Antibody Fv design against a MarR family regulator

The target is a DNA-binding MarR family transcriptional regulator from Actinomycetes. Its mostly helical site places a row of arginines beside acidic and hydrophobic residues, so a binder has to satisfy buried charges while covering nonpolar surface. Every structure and effect described here comes from computer modelling, and none is measured.

Target sequence: MVARGPDPTTERGDPSGARVLTEVVTRLRRALRTSIRSDDRWESLPMARVEVLLALREHQSVRVGELATLLQLAANTMSGLVQALVETGLVTRRSDPTDRRVALVGLTGAGRTQLADWERAHQQRIGDALGRLPAAEQATIREALPALDRLVEHLANPDTEVDG

Starting Fv: VH: QVQLQQSGAELARPGASVKLSCKASGYDFTDNDINWVKQRTGQGLEWIGEIETENDKTYYNEKFKGKATLTADKSSSTAYMQLSSLTSEDSAVYFCTRDDPLGFFFDDSFAYWGQGTLVTVSA VL: QAVVTQESALTTSPGETVTLTCRSSTGAVAAFYEVNWVQEKPDHLFTGLIGGFLQRLPGVPARFSGSLIGDKAALTITGAQTEDEAIYFCALDSNKSAVFGGGTKLTVL

Computed backbone of the complex, before any changes:
């Protein structure tokens, strides 16, 4: 049975729930940031550069223009950041085999090692916090992750239909 | 609209303390961190320190450890800086600034500025 | 302890392109620092211009751009205007600290 409502708006969520979600995510982001700032191994590496390394880990091999879009930067600004990381030995730059005018960016072995070290220390701190939750709450968070991924997709593409 | 409203000018004697305030409005105070900056007349800027308003964690320029103490009051959305054991070297304009979140882990410093508070230390 | 160096003064004319630079005594800026650019106008009116990703902050005119050139950070004003006469500071930011340059006084004649 399909009910036809008189309300054509796309927003049907719980306004109180949306507010709480926003507050919790904002506080979670800050807690994670403070955790990173406590790790002396990253003290000399700018956080803006860490954001680039993390994006490259998640996307394996990325065109400079695509990387710029992911980080909401202009392409020429991204090219400068990439060049700095190439000079430090953390990132490689190669021609795209399908279009030689386009550069592909990826992590070096050293870049992957630095991220693995960061992830191990960071994940231990996060894992300890998760472990202090009751097992049912840990399961609830785990089960919610795919829905949160889809929420992110809706936020990034507000005019795109996203089916469950 | 983000605003940082700083307290009025201070006139103090050597050896005294002053407490400057920075009242935030236009956003949720604990969402962003506050930095403090010193400018002596006709001179450049010196970073004093930063306070994470959610958890009160502080970071100080080594030069200002023992001179400046940063605190925050969530209930009034106000950051404070106390300057102790004042000398003529502390005469300056002091600014609070707010960061702005950009990446998942990265906050961009010095995005929004208060109007400054003049501190004058004289005998 | 880093020393951050900027040109003390530069003069330009309306419509000209001018580039201000910022360098660190400890090495290449790009390798070690997030860079912010801030404008000071009369009566201690400070405005953020360029953030740590080298992006323009909201409300900043398109003629301002941040970049990395060699070992230095740069602020370029493409088509300078008379209202751009100001003092420009860079800040080199690391995880737990920041250092400002001495500031560049830009005169637009």
């Amino acid at each position: 049975m399909v009910a036809r409502g008189p309300d054509p708006t796309t927003e049907r969520g719980d306004p109180s729930g949306a507010r709480v979600l926003t507050e919790v995510v904002t506080r979670l982001r800050r807690a994670l940031r403070t955790s990173i700032r406590s790790d002396d191994r990253w003290e000399s590496l700018p956080m803006a550069r860490v954001e680039v390394l993390l994006a490259l880990r998640e996307h394996q091999s990325v065109r400079v223009g695509e990387l710029a879009t992911l980080l909401q930067l202009a392409a020429n600004t991204m090219s400068g950041l990439v060049q700095a990381l190439v000079e430090t030995g953390l990132v490689t730059r190669r021609s795209d085999p399908t279009d030689r005018r386009v550069a592909l960016v990826g992590l070096t072995g050293a870049g992957r090692t630095q991220l693995a070290d960061w992830e191990r220390a960071h994940q231990q701190r996060i894992g300890d916090a998760l472990g202090r939750l009751p097992a049912a709450e840990q399961a609830t968070i785990r089960e919610a992750l795919p829905a949160l991924d889809r929420l992110v997709e809706h936020l990034a593409n507000p005019d795109t239909e996203v089916d469950g | 609209q983000v605003q940082l409203q700083q307290s009025g000018a201070e006139l103090a004697r050597p050896g005294a303390s002053v407490k400057l305030s920075c009242k935030a409005s236009g956003y949720d105070f604990t969402d962003n961190d506050i930095n403090w900056v010193k400018q002596r007349t006709g001179q450049g800027l010196e970073w004093i320190g930063e306070i994470e308003t959610e958890n009160d964690k502080t970071y100080y320029n080594e030069k200002f450890k023992g001179k400046a103490t940063l605190t925050a009051d969530k209930s009034s959305s106000t950051a404070y800086m106390q300057l102790s054991s004042l000398t003529s070297e502390d005469s300056a304009v002091y600014f609070c600034t707010r960061d702005d979140p950009l990446g998942f882990f990265f906050d961009d410093s010095f995005a929004y500025w208060g109007q400054g508070t003049l501190v004058t230390v004289s005998a | 302890q880093a020393v951050v160096t900027q040109e003390s003064a530069l003069t330009t004319s309306p419509g000209e392109t001018v580039t201000l630079t910022c360098r660190s005594s400890t090495g290449a800026v790009a390798a070690f620092y997030e860079v912010n650019w801030v404008q000071e106008k009369p009566d201690h009116l400070f405005t953020g211009l360029i953030g740590g990703f080298l992006q323009r902050l909201p409300g900043v005119p398109a003629r301002f751009s941040g970049s990395l050139i060699g070992d230095k950070a740069a602020l370029t004003i493409t088509g300078a205007q008379t209202e751009d006469e100001a003092i420009y500071f860079c800040a080199l930011d690391s995880n737990k600290s920041a250092v400002f340059g001495g500031g560049t006084k830009l005169t637009v004649l």

Numbering is sequential along each chain. Antibody residues carry HC (heavy chain) or LC (light chain), and unprefixed residues belong to the target. Each variant is compared with the parent sequence, the best design up to that point.

1. For HC Glu52Trp + LC Lys96His, the predicted effect is strongly negative. In the parent sequence, HC Glu52 in CDR-H2 forms salt bridges with Arg33 and Arg37 and hydrogen-bonds to Thr34, while LC Lys96 in CDR-L3 pairs with Asp40. The variant cannot be placed reliably, plausibly because both charge pairings are removed.

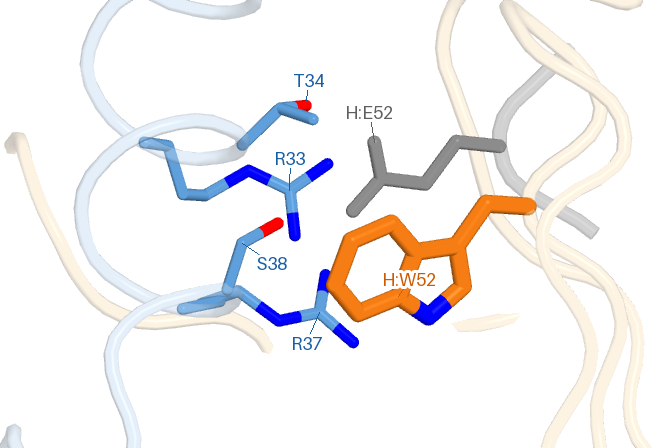
HC Glu52Trp beside Arg33, Thr34 and Arg37, with the old side chain gray, the new one orange and target residues blue. Dashes in these pictures mark polar contacts in a single prediction; a bond that most other predictions lack is treated as absent in the text.

2. HC Gly103His + LC Ala30Val + LC Asn95Ser has a strongly negative predicted effect. HC Gly103 in CDR-H3 only grazes Arg29 and Glu51, LC Ala30 bonds through its backbone to Arg49, and LC Asn95 hydrogen-bonds with Arg37. No dependable structure results, so crowding at the first two positions and lost reach at the third are only possibilities.

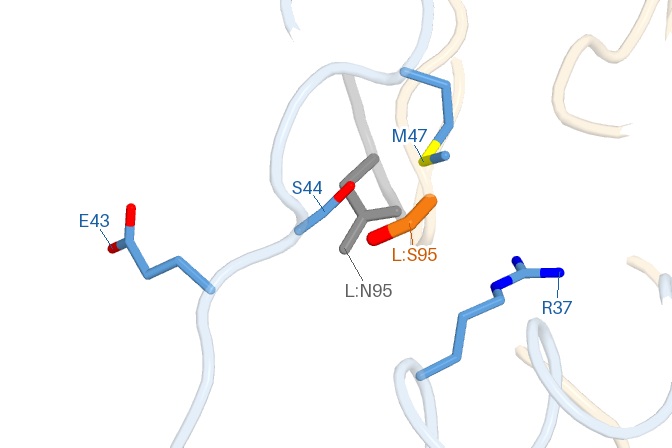
LC Asn95Ser with Arg37, Glu43, Ser44 and Met47.

3. With HC Tyr59Phe + HC Phe105Met + LC Lys96Arg, the predicted effect is strongly negative. The original residues respectively lie against Arg37, nestle among Ile36, Leu54 and Trp118, and pair with Asp40. The changes look conservative, yet the binding mode becomes uncertain. Flexible methionine may fill that hydrophobic pocket less well than a ring.

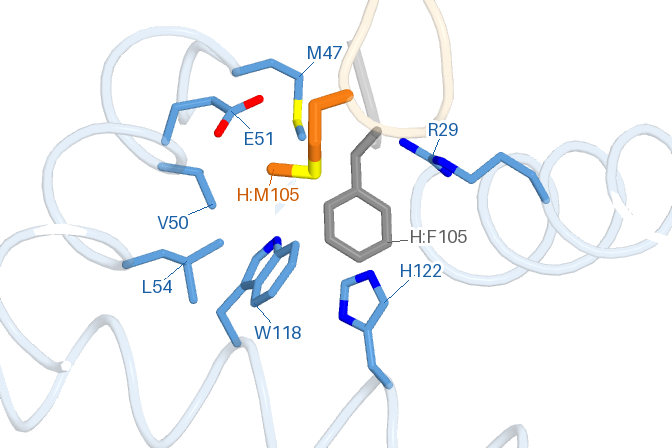
HC Phe105Met among Met47, Glu51, Leu54, Trp118 and His122.

4. The predicted effect of HC Thr30Tyr + HC Glu52Asn is strongly negative. HC Thr30 in CDR-H1 makes a backbone hydrogen bond to Arg30, which a bulky ring could disturb. Asparagine at HC 52 is polar but cannot form the salt bridges to Arg33 and Arg37. Without a trustworthy model of the complex, neither explanation can be checked.

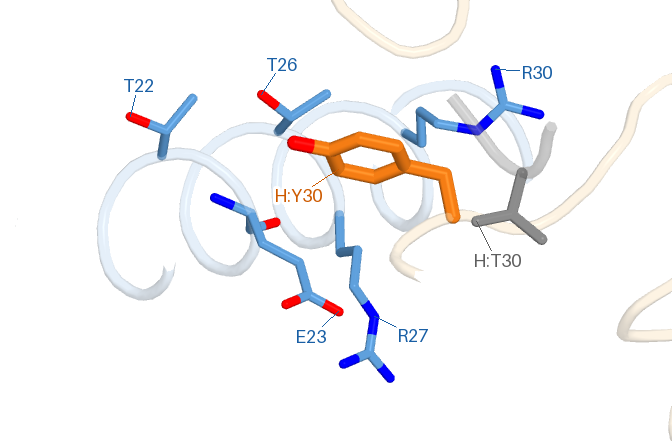
HC Thr30Tyr near Glu23, Thr26, Arg27 and Arg30.

5. HC Gly103Glu + LC Phe32Pro + LC Leu54Phe gives a strongly negative predicted effect. LC Phe32 merely brushes Ser44 and Pro46, and LC Leu54 rests on Thr77. The variant finds no convincing placement. Proline may distort CDR-L1, or the new glutamate may be repelled by Glu51.

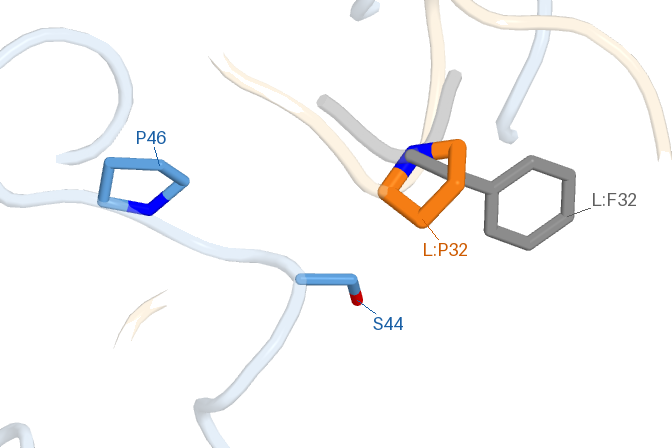
LC Phe32Pro beside Ser44 and Pro46.

6. For HC Leu102Phe + HC Asp107Asn + LC Phe32Met, the predicted effect is positive. HC Phe102 reaches Leu73, where leucine had no steady contact. HC Asn107 gives up salt bridges to Arg29 and Arg33 but hydrogen-bonds to the former and still lies against the latter, while LC Met32 stays peripheral. Added hydrophobic contact may explain the gain, and a neutral amide evidently suffices at HC 107. This variant becomes the parent sequence.

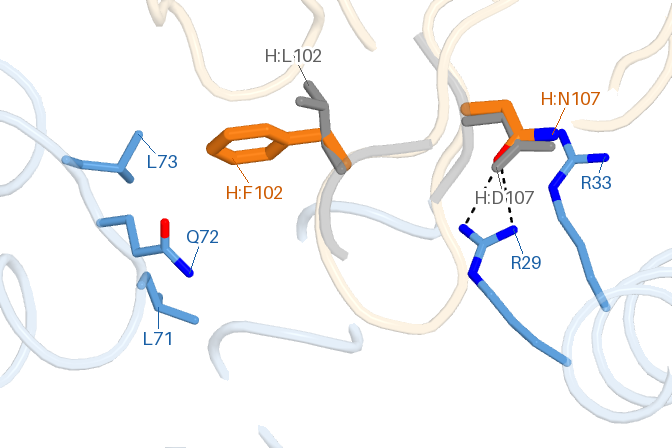
HC Asp107Asn and HC Leu102Phe with Arg29, Arg33 and Leu73.

7. HC Thr30Tyr + HC Phe102His + HC Phe104Asp has a strongly negative predicted effect. The parent sequence uses HC Phe102 to cover Leu73 and the HC Phe104 backbone to bind Arg29 and Glu51. The variant's pose is unreliable. Histidine is a more polar partner for leucine, and aspartate near Glu51 could add repulsion.

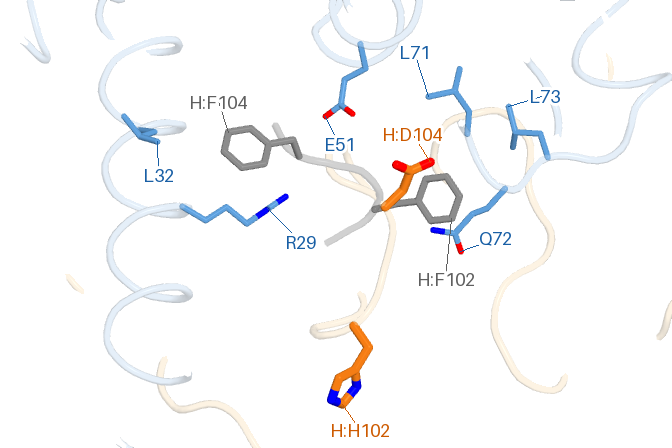
HC Phe104Asp and HC Phe102His, overlaid on the earlier design's pose, near Arg29, Glu51 and Leu73.

8. The predicted effect is strongly negative for HC Asp33Thr + HC Phe102Leu + LC Asn95Asp. These changes remove the carboxylate that pairs with Arg30 and Arg33, take the ring away from Leu73, and put an acid beside Arg37. No reliable complex emerges, so the lost charge pairing is just one possible cause.

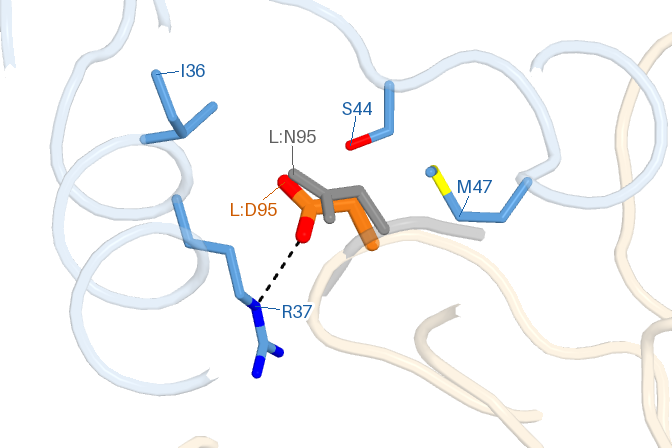
LC Asn95Asp with Ile36, Arg37, Ser44 and Met47.

9. With HC Phe102Leu + HC Gly103Tyr + HC Phe105Arg, the predicted effect is strongly negative. HC Arg105 forms a salt bridge with Glu51 but abandons the packing on Ile36, Met47 and Trp118. HC Leu102 loses Leu73, and several CDR-H3 backbone bonds to Arg29 and Glu51 disappear. A new ion pair seems a poor exchange for a well-seated loop.

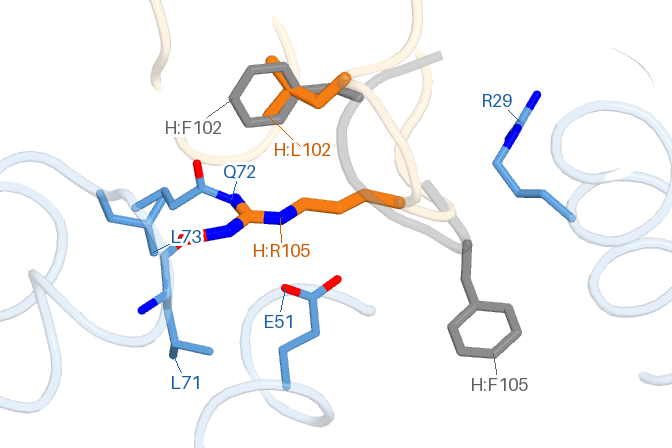
HC Phe105Arg and HC Phe102Leu near Arg29, Glu51 and Leu73, with the old binder overlaid on the new pose.

10. HC Gly103Asp + LC Phe53Arg + LC Leu54Val gives a negative predicted effect. HC Asp103 keeps the backbone bond to Arg29. In CDR-L2, LC Arg53 trades packing on Ala48, Glu51 and Leu73 for a salt bridge with Glu51, and the shorter LC Val54 leaves Thr77. HC Phe104 and HC Phe105 lose their backbone bonds to Glu51, suggesting that the arginine competes for it.

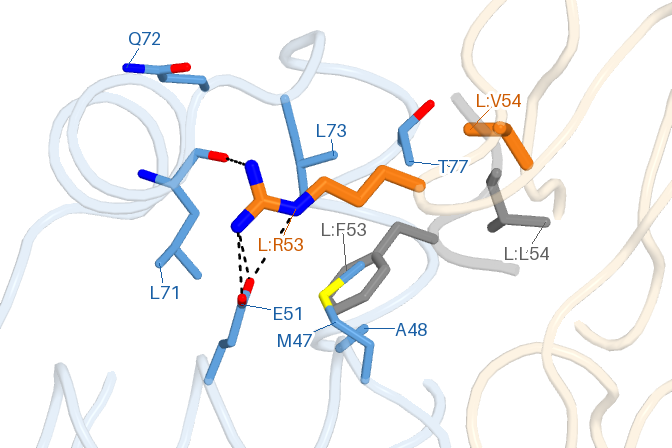
LC Phe53Arg and LC Leu54Val with Ala48, Glu51, Leu73 and Thr77.

11. The predicted effect of HC Phe104Leu + HC Phe106Val is positive. Both positions retain their backbone bonds to Arg29 and Glu51. HC Leu104 now also lies against Glu51, and HC Val106 against Met47 and Ala48. Smaller aliphatic side chains probably let CDR-H3 fit more snugly. Both changes enter the parent sequence.

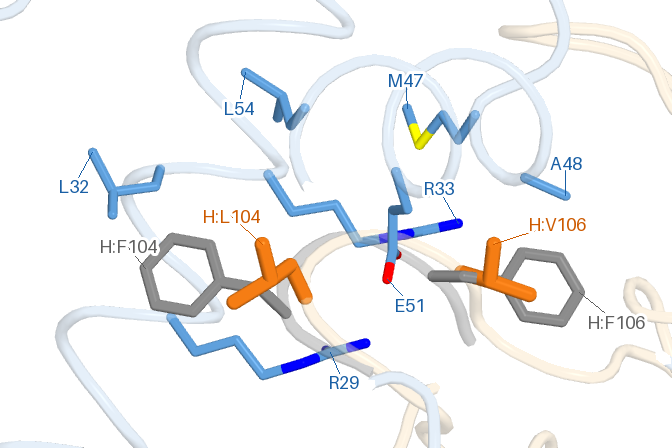
HC Phe106Val and HC Phe104Leu among Arg29, Met47, Ala48 and Glu51.

12. For HC Phe102Leu + LC Phe53Met + LC Asp93Ser, the predicted effect is negative. HC Leu102 lets go of Leu73, and LC Met53 keeps Ala48 and Leu73 but loses Glu51. LC 93 makes no steady contact in either form, though nearby LC Asn95 loses some hydrogen bonds. Removing two rings around Leu73 may leave that patch less well covered.

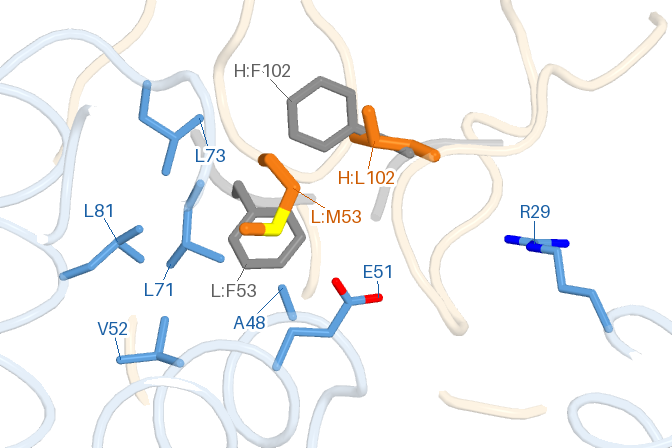
LC Phe53Met and HC Phe102Leu with Ala48, Glu51 and Leu73.

13. HC Leu104Tyr + LC Glu34His + LC Gly52Trp has a strongly negative predicted effect. HC Tyr104 keeps the leucine's contacts, LC His34 still bonds to the backbone of Met47 and Ala48, and LC Trp52 hardly meets the target. Elsewhere, LC Ala30 loses Arg49 and LC Asn95 loosens its hold on Arg37. The contacts do not explain so large a drop.

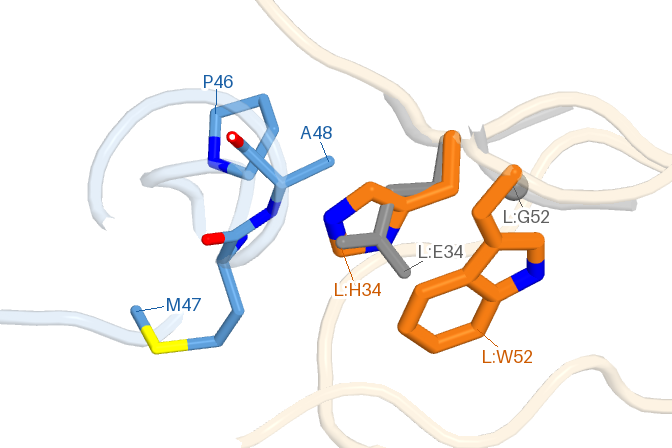
LC Glu34His and LC Gly52Trp beside Pro46, Met47 and Ala48.

14. With HC Thr30Trp + HC Lys57Ser + HC Gly103Arg, the predicted effect is strongly negative. HC Trp30 lies on Glu23 and Thr26 and no longer bonds to Arg30, while HC Ser57 remains marginal. HC Arg103 adds a bond to the Leu71 backbone, but HC Phe102 loses Leu73 and the salt bridges around Arg30 rearrange. The added bulk may displace both loops.

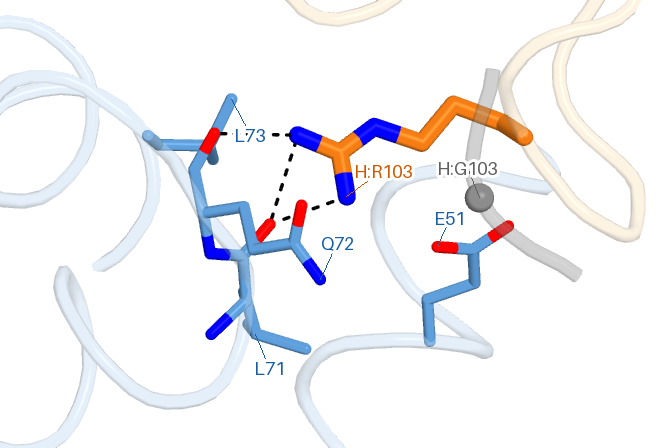
HC Gly103Arg near Glu51, Leu71, Gln72 and Leu73.

15. The predicted effect is positive for HC Lys57Tyr + LC Ala28Ser + LC Asn95Leu. HC Tyr57 settles on Thr34, which lysine only skimmed, and LC Ser28 makes no steady contact. LC Leu95 sheds some of the asparagine's hydrogen bonds, keeps its backbone bond to Arg37, and gains packing on Ile36 and Trp42. This spot appears to suit a nonpolar side chain, consistent with the serine and aspartate variants. All three changes are kept.

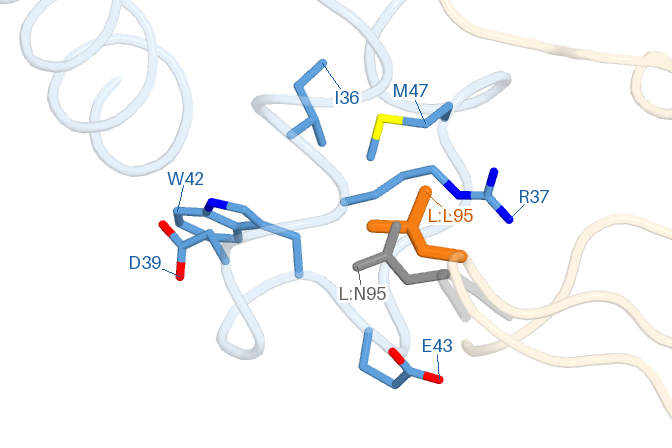
LC Asn95Leu among Ile36, Arg37, Trp42 and Glu43.

Variant 15 is the best design overall, with a confidently modelled interface and a large predicted improvement over the start. It carries HC Lys57Tyr + Leu102Phe + Phe104Leu + Phe106Val + Asp107Asn and LC Ala28Ser + Phe32Met + Asn95Leu.

Final Fv: VH: QVQLQQSGAELARPGASVKLSCKASGYDFTDNDINWVKQRTGQGLEWIGEIETENDYTYYNEKFKGKATLTADKSSSTAYMQLSSLTSEDSAVYFCTRDDPFGLFVNDSFAYWGQGTLVTVSA VL: QAVVTQESALTTSPGETVTLTCRSSTGSVAAMYEVNWVQEKPDHLFTGLIGGFLQRLPGVPARFSGSLIGDKAALTITGAQTEDEAIYFCALDSLKSAVFGGGTKLTVL

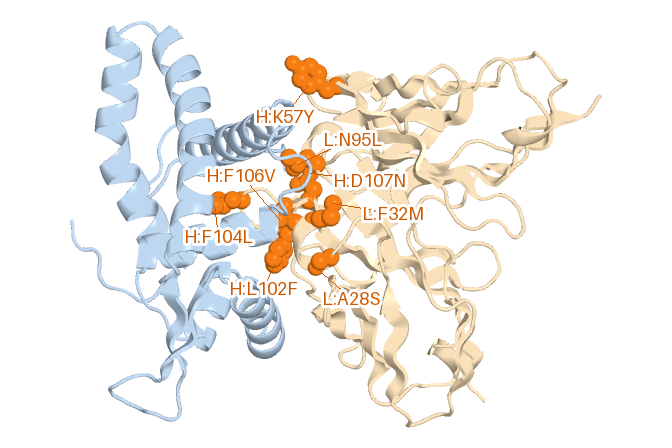
The final complex, with the target pale blue, the binder pale orange and side chains that differ from the start as orange spheres.

The predictions favor a CDR-H3 whose backbone, from HC 103 to 106, binds Arg29, Arg33 and Glu51. Its preferred side chains are phenylalanine at HC 102 for Leu73, glycine at HC 103, compact aliphatics at HC 104 and 106, and phenylalanine at HC 105 against Ile36, Met47 and Trp118, with asparagine accepted at HC 107. Around this loop, they favor acids at HC 31, 50, 52 and 54 facing Arg27, Arg30 and Arg37, and lysine at LC 96 for Asp40. Rings at HC 57 and LC 53 and leucine at LC 95 supply further packing.

The predictions disfavor large aromatics at HC 30, any tested replacement of HC Gly103, loss of the acids at HC 33 or 52, and trading aromatic packing for an arginine bridge to Glu51. Every variant combines changes, so each single-position preference remains an inference.